The target was ribosome modulation factor from Pseudomonadaceae: MTHSEKDQHWSLESLTKAYQQGYMAGLAGHSSQTQPFDASVPAAAWEAGWVDGEGQRRLSEEKLNRTPAADNPSANRKRA

The starting nanobody, numbered sequentially rather than by an antibody scheme, was: QVQLVESGGGSVQAGGSLRLSCAASGSTSSILATGWYRQAPGKQRELVAAIFKGGGTWYADFVKGRFTISRDNAKNTVYLQMNSLKPEDTAVYYCKALLRDLRNPDETYSYWGQGTQVTVSS

Folding the sequences together gives this model.
Amino acid sequence: MTHSEKDQHWSLESLTKAYQQGYMAGLAGHSSQTQPFDASVPAAAWEAGWVDGEGQRRLSEEKLNRTPAADNPSANRKRA
Amino acid sequence: QVQLVESGGGSVQAGGSLRLSCAASGSTSSILATGWYRQAPGKQRELVAAIFKGGGTWYADFVKGRFTISRDNAKNTVYLQMNSLKPEDTAVYYCKALLRDLRNPDETYSYWGQGTQVTVSS
């Protein structure tokens, strides 16, 4: 029957690692199609990270286009 | 050291809503992610939703569309808004914070809250 509890038990730790990998890929400008996971659950965490990292990449590029480059030297120290 | 205190649990009828809170205190700047788990009697604790330091979120399939995780950084509090509750959602809900280990940065450690009971009656 379909209500068995045979579920994979994904941990916050494993999802956070997947998220951080995706964040770095998005920040670096890699395609979201470089997602390395076969299983859908860590793939979703990776993709969430990729979106956030790509967003940070865009924000950094907008600041460079709007203002002189001296304002945000720490923006290149990405920490996830 | 981080302490986590859950609140907002209680009893509701099916179709109802609850908002759980996880207030963090202590050295909260090292938190990488906060997650909500639940444990029904006789079952393993299972991850329900997570919010990551960068703002991204993740949801288990069984609660997608009904639950929303969010964070108020000024209050160091993570919320779980639970809508359209079903009797199957009855469980003790725990928050868990995952922290970077400053001495061994490749490693993490975690803290759990004490849990808050959610009971959904038909």
């Amino acid at each position: 029957m379909t209500h068995s509890e045979k579920d994979q038990h994904w941990s916050l730790e494993s999802l956070t690692k997947a998220y951080q990998q995706g964040y770095m890929a998005g920040l670096a400008g890699h395609s979201s199609q470089t997602q390395p996971f076969d299983a859908s659950v860590p793939a979703a965490a990776w993709e969430a990270g990729w979106v956030d990292g790509e967003g940070q990449r865009r924000l950094s590029e907008e600041k460079l286009n709007r203002t002189p480059a001296a304002d945000n030297p720490s923006a290149n120290r990405k920490r996830a | 050291q981080v302490q986590l205190v859950e609140s907002g649990g209680g009893s509701v009828q099916a179709g109802g809503s609850l908002r759980l809170s996880c207030a963090a205190s202590g050295s909260t700047s090292s938190i990488l992610a906060t997650g909500w788990y639940r444990q029904a009697p006789g079952k393993q604790r299972e991850l329900v939703a997570a919010i990551f330091k960068g703002g991204g979120t993740w949801y288990a399939d069984f609660v997608k569309g009904r639950f929303t995780i969010s964070r108020d950084n000024a209050k160091n509090t993570v919320y779980l808004q639970m809508n359209s509750l079903k009797p199957e959602d009855t469980a003790v809900y725990y928050c868990k914070a995952l922290l970077r280990d400053l001495r061994n940065p490749d490693e993490t450690y975690s803290y759990w809250g004490q849990g808050t009971q959610v009971t959904v009656s038909s």

Every structure and outcome here was computed rather than measured.

## G54F

We examined G54F for target binding, and the prediction was a gain. In the binder's CDR2, Gly54 had only grazed the target's Tyr19 and Asp52, whereas Phe54 packed against the target's Tyr23. The ring probably covered aromatic surface that glycine could not reach. This mutant became the best design so far.

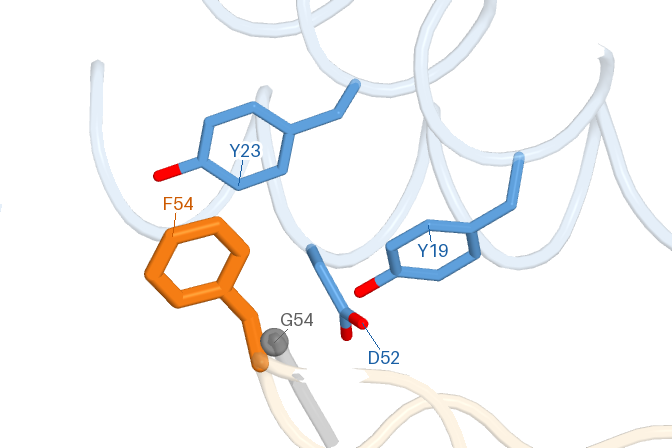
G54F is shown near target Tyr19, Tyr23 and Asp52, with the old side chain gray, the new one orange and target residues blue. Each close-up shows one of several predicted models, with close polar atoms joined by dashes; the text follows the consensus of the predictions, so the two can differ.

## S30G + L99F

So, S30G + L99F versus the best design so far: the mutant was predicted to bind tighter. Neither binder position, 30 in CDR1 or 99 in CDR3, touched the target consistently before or after, so contacts did not explain the gain. Both mutations were carried forward.

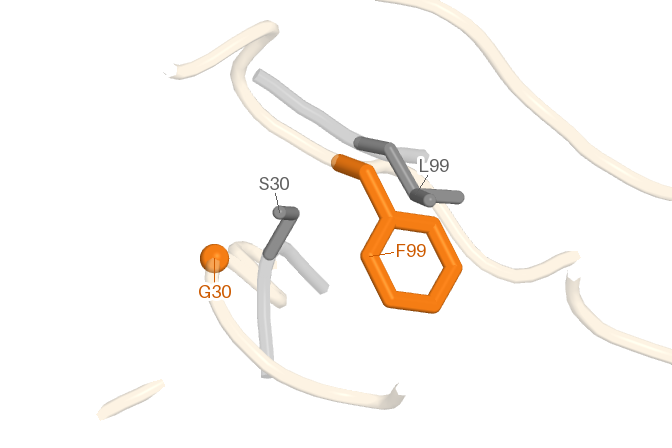
S30G + L99F is shown, with no target residue close enough to draw.

## F52L

Per the model, F52L probably lowered affinity sharply. The binder's Phe52, in CDR2, had rested on the target's Leu15, Thr16 and Tyr19. Leucine retained only Tyr19, and the hydrogen bond from the binder's Gly56 backbone to target Asp52 disappeared. The broad ring seemed both to cover this helix and to position the loop. We kept phenylalanine.

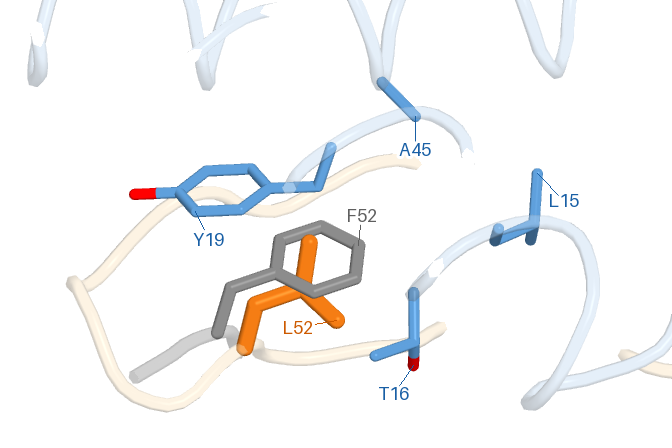
F52L is shown with target Leu15, Thr16, Tyr19 and Ala45.

## G35V + F52S

For G35V + F52S, the predicted result was a large loss. No reliable bound arrangement emerged. Serine removed the binder's Phe52 ring, while valine added bulk at CDR1's Gly35, which had skimmed target Leu12. Either could have been responsible, and neither was kept.

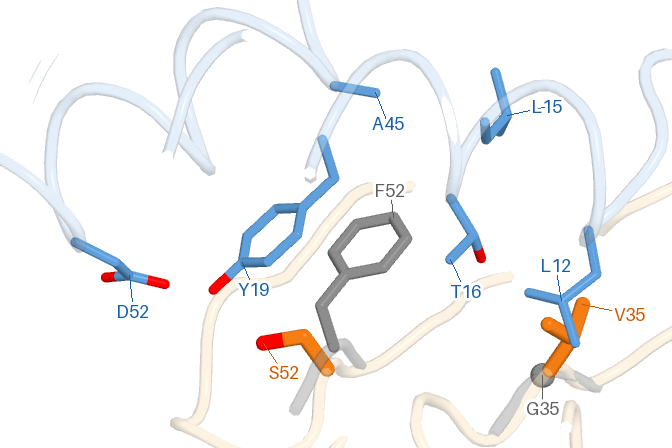
G35V + F52S is laid onto the earlier design's pose, with target Leu12, Leu15, Thr16 and Tyr19.

## F54G + F99L

Against the best design so far, F54G + F99L was expected to bind more weakly. The binder's Phe54 had been packing on target Tyr23 and Asp52; glycine just brushed Tyr19 and Asp52. Binder position 99 made no lasting contact either way. Losing the ring at 54 was a plausible, though not isolated, cause. Both phenylalanines stayed.

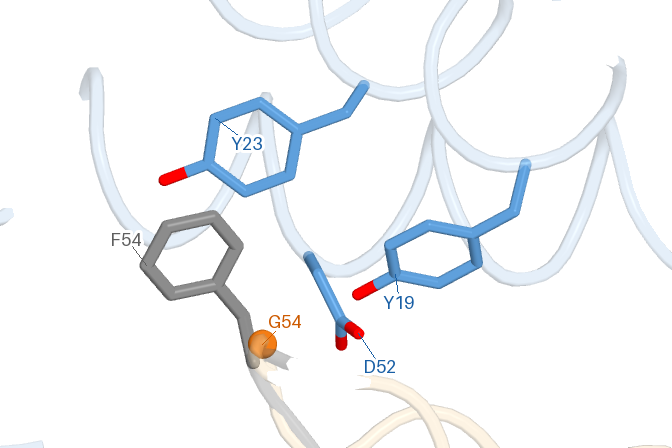
F54G is shown with target Tyr19, Tyr23 and Asp52.

## F52L + F54H

F52L + F54H probably cut affinity steeply, according to the model. With both CDR2 phenylalanines replaced, the binder could not be placed with confidence. F52L had been damaging alone, so we could not tell what the smaller, more polar histidine did. The pair was dropped.

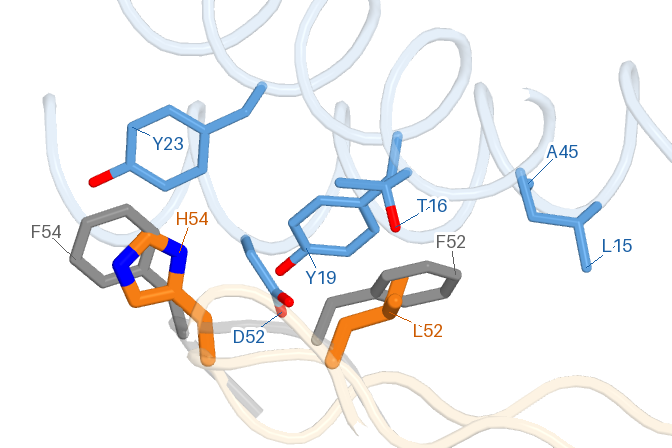
F52L + F54H is shown with target Leu15, Thr16, Tyr19, Tyr23 and Asp52.

## T57K + W58A

When T57K + W58A was examined, predicted binding improved. In CDR2, Trp58 had covered the target's Leu15, Val41, Ala44 and Ala45, and alanine kept only Ala45. Lys57 grazed target Ala44 and Ala48, little more than threonine had done.

But contacts appeared elsewhere. The binder's Leu47 reached target Trp10, its Phe52 reached target Ala45, and its Asp61 hydrogen-bonded to target Ser40. Perhaps removing the bulky indole let the surfaces settle together, although the two mutations were not separated. This became the best design so far.

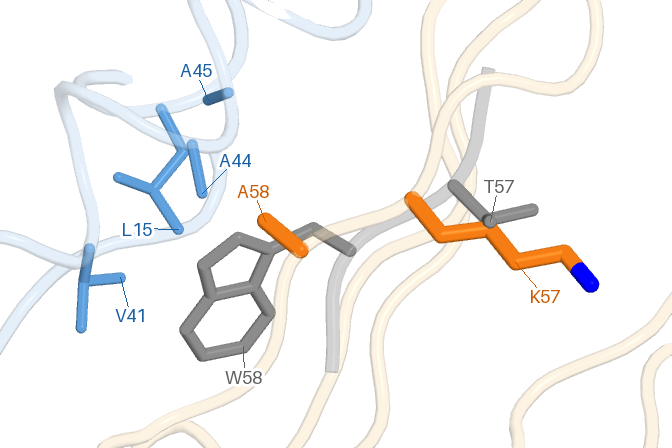
T57K + W58A is shown with target Leu15, Val41, Ala44 and Ala45.

## F54G + K57T

So, F54G + K57T against that design: weaker predicted binding. The binder's Gly54 made a backbone hydrogen bond to target Tyr19 but gave up the packing on Tyr23 and Asp52. Binder position 57 stayed marginal. The new bond apparently could not make up for the ring, though K57T may have contributed. Neither reversal was kept.

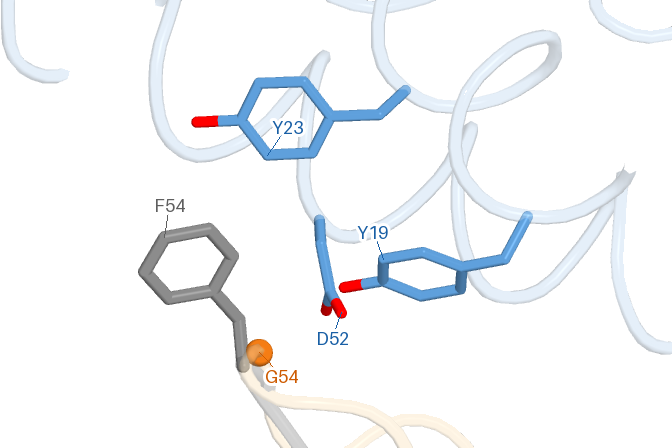
F54G is shown beside target Tyr19, Tyr23 and Asp52.

## G55Y + K96T

The model suggested that G55Y + K96T greatly reduced affinity. In CDR3, Lys96 had packed on target Leu12 and formed a salt bridge with target Glu13. The short, neutral threonine lost the bridge and hardly reached Leu12.

In CDR2, Gly55 had been peripheral, while Tyr55 packed on target Asp52 and hydrogen-bonded to it through the binder's backbone. The binder's Thr108 also bonded to target Glu13. These additions perhaps could not replace the charge pair, or losing glycine carried its own cost. We discarded the mutant.

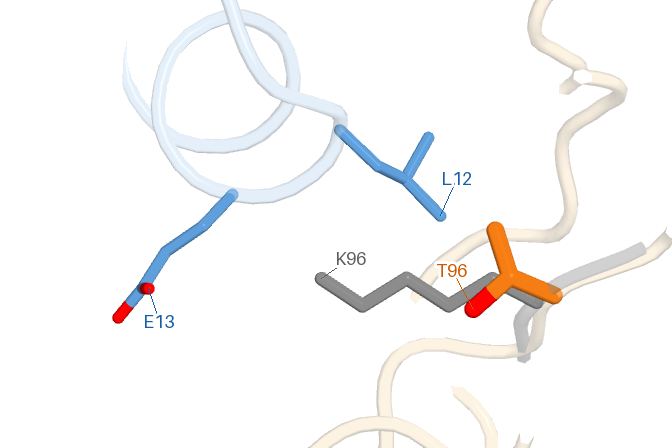
K96T is shown with target Leu12 and Glu13.

## G55L + Y59W

The computed result for G55L + Y59W was a large loss of binding. Both CDR2 positions remained at the fringe, 55 near target Asp52 and 59 near target Val41, so contacts offered little explanation. Glycine allows backbone angles that leucine disfavors, and the loop may have needed them. Neither mutation was retained.

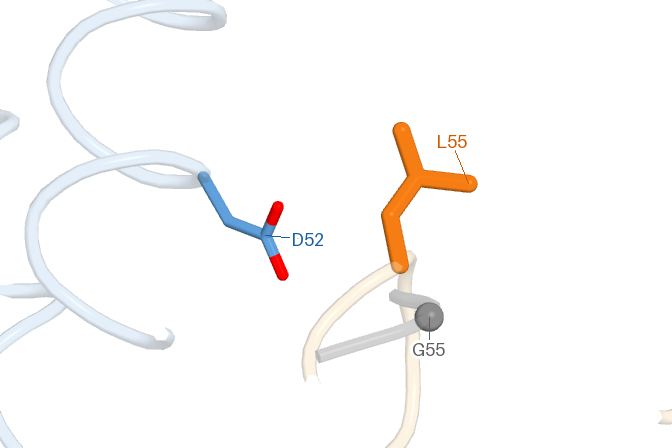
G55L is shown with target Asp52.

## A50T + G55K

Beside the best design so far, A50T + G55K was predicted to bind less tightly. In CDR2, Thr50 packed on target Leu12, which alanine had scarcely touched. Lys55 gained a backbone hydrogen bond to target Asp52, but no salt bridge. The binder's framework Tyr37 gained a bond to the backbone of target Trp10 and lost its packing on Leu12. Threonine may have disturbed that fit, or Gly55 may have been missed. Both were set aside.

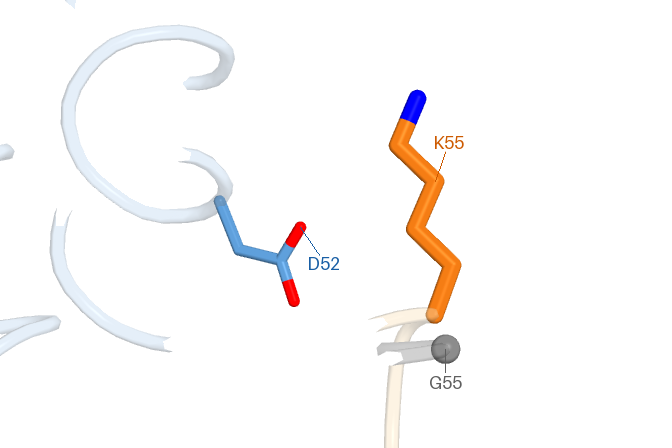
G55K is shown with target Asp52.

## A33F + G56F

Per the model, A33F + G56F probably weakened binding severely. No trustworthy complex was found. CDR1's Ala33 had sat against target Leu12, and CDR2's Gly56 had brought its backbone up to target Asp52. A ring at either close approach could have caused crowding. We kept the small residues.

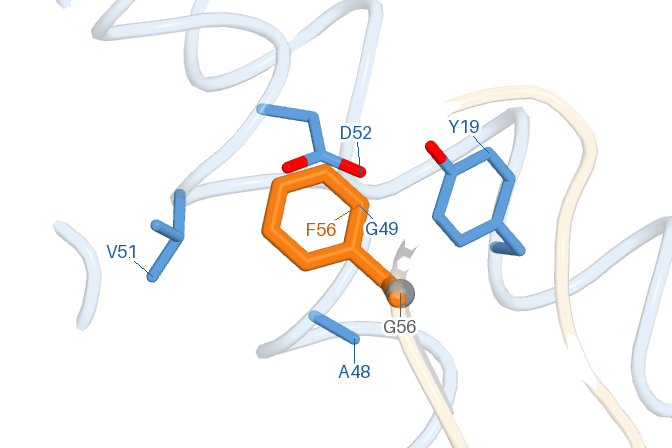
G56F is laid onto the earlier design's pose, with target Tyr19, Ala48, Gly49, Val51 and Asp52.

## A33I + L98I

Examining A33I + L98I gave a large predicted loss. The binder's Ile33 still met target Leu12, and CDR3's Ile98 kept target Leu12 and Glu13 but lost Thr16. The binder's Phe52 traded target Thr16 for Ala48, its Gly56 lost the bond to target Asp52, and its Ala58 left target Ala45. One or both branched side chains seemed to have shifted the whole fit. Neither was kept.

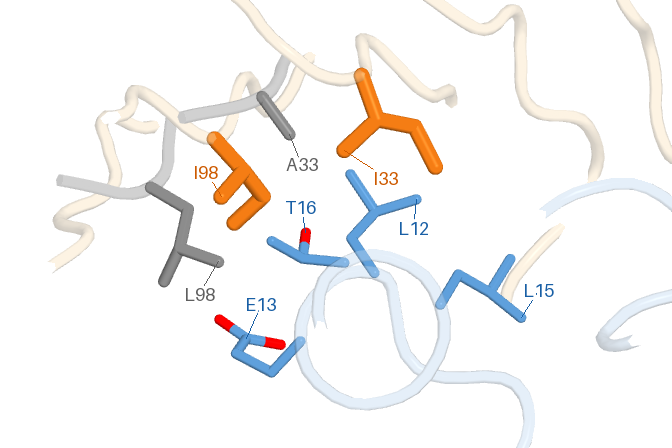
A33I + L98I is shown with target Leu12, Glu13, Leu15 and Thr16.

## L32Y + F54R

So, L32Y + F54R versus the best design so far: the mutant was expected to bind more weakly. CDR1's Tyr32 packed on target Thr16 as leucine had, and the binder's Ala33 joined it there. The binder's Arg54 preserved packing on target Tyr23 and Asp52 and added a hydrogen bond to Tyr23. The contacts did not explain the loss, though partly burying a charge might have been costly. The pair was dropped.

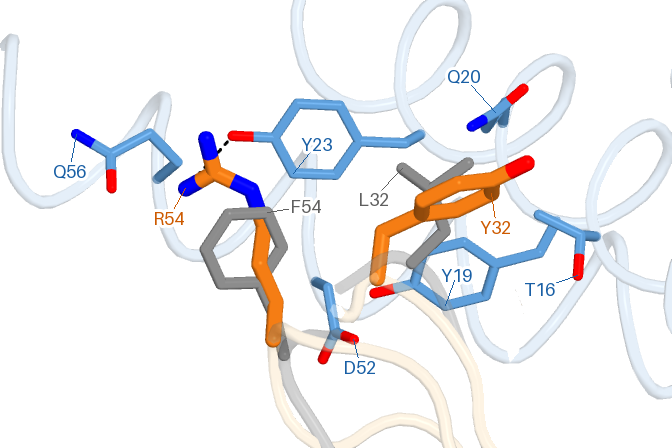
L32Y + F54R is shown with target Thr16, Tyr19, Tyr23 and Asp52.

## G35F + A58V

G35F + A58V probably reduced affinity drastically, by the model's account. The binder had no dependable placement. Both mutations enlarged small binder residues, Gly35 near target Leu12 and Ala58 against target Ala45. Since tryptophan had once fitted at 58, crowding at 35 was the likelier suspect, though unproven. Neither went forward.

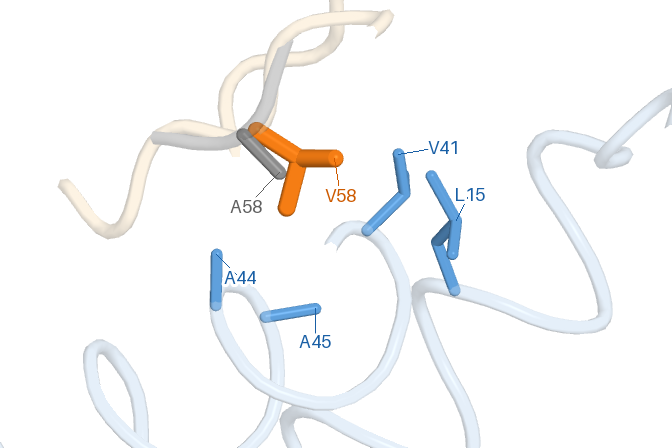
G35F + A58V is laid onto the earlier design's pose, showing position 58 with target Leu15, Val41, Ala44 and Ala45.

## F54E

For F54E, the computed comparison showed a loss of binding. The binder's Glu54 still packed on target Tyr23 but no longer on target Asp52. A carboxylate was probably a poor neighbor for another acid, and a poorer partner for tyrosine than a ring. Phe54 stayed.

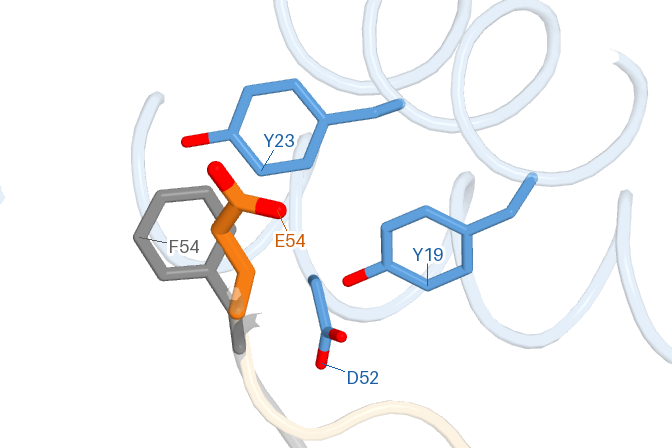
F54E is shown with target Tyr19, Tyr23 and Asp52.

## L98F

Against the best design so far, L98F was predicted to bind more weakly. The binder's Phe98 touched the same target residues as leucine: Leu12, Glu13 and Thr16. The binder's Tyr37 gained a bond to the backbone of target Trp10, and its Ala58 reached target Ala44, but its Lys96 lost the salt bridge to target Glu13. The larger ring may have disrupted that charge pair. We kept leucine.

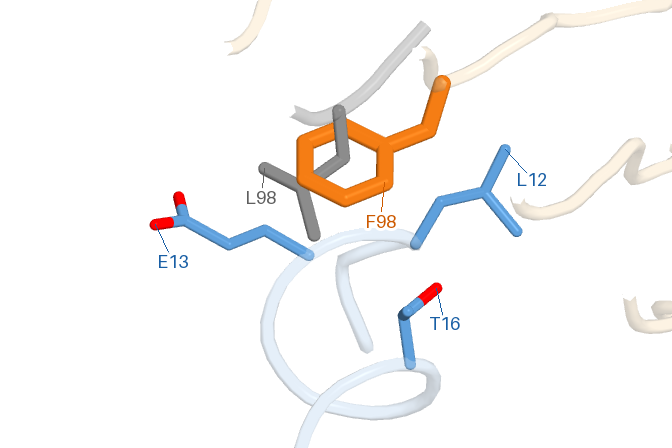
L98F is shown with target Leu12, Glu13 and Thr16.

## What this target wanted

The overall best design carried S30G + G54F + T57K + W58A + L99F. It had a confidently modelled interface and far better predicted binding than the start: QVQLVESGGGSVQAGGSLRLSCAASGSTSGILATGWYRQAPGKQRELVAAIFKFGGKAYADFVKGRFTISRDNAKNTVYLQMNSLKPEDTAVYYCKALFRDLRNPDETYSYWGQGTQVTVSS

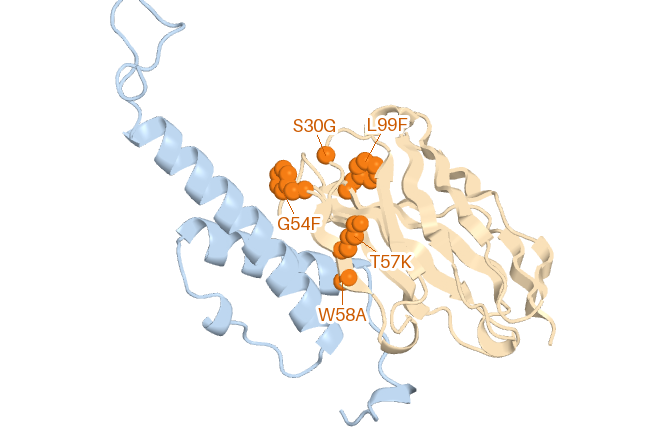
The whole final complex is shown with the target pale blue, the binder pale orange and the side chains that differ from the start as orange spheres.

The predictions favored two aromatic rings in CDR2: Phe52 across the target's Leu15, Thr16, Tyr19 and Ala45, and Phe54 on the target's Tyr23 and Asp52. Around target Leu12, they favored a close fit from the binder's small Ala33, aromatic Tyr37, aliphatic Leu98 and positively charged Lys96, which paired with target Glu13.

The binder's Leu32 and Leu47 supplied further hydrophobic packing, on target Thr16 and on target Trp10 and Leu15, respectively. Its Gly56 backbone hydrogen-bonded to target Asp52, and its Asp61 to target Ser40. Alanine at binder position 58, together with Lys57, was preferred to the original tryptophan and threonine. Gly30 and Phe99 helped as a pair without any steady contact.

The predictions argued against shrinking the binder's Phe52, putting an acid at 54, or enlarging Leu98. With less certainty, because these mutations came in pairs, they also argued against removing the charge at 96 or adding bulk at Ala33, Gly35, Gly55 and Gly56. New hydrogen bonds repeatedly failed to rescue mutants that gave up established packing or the salt bridge.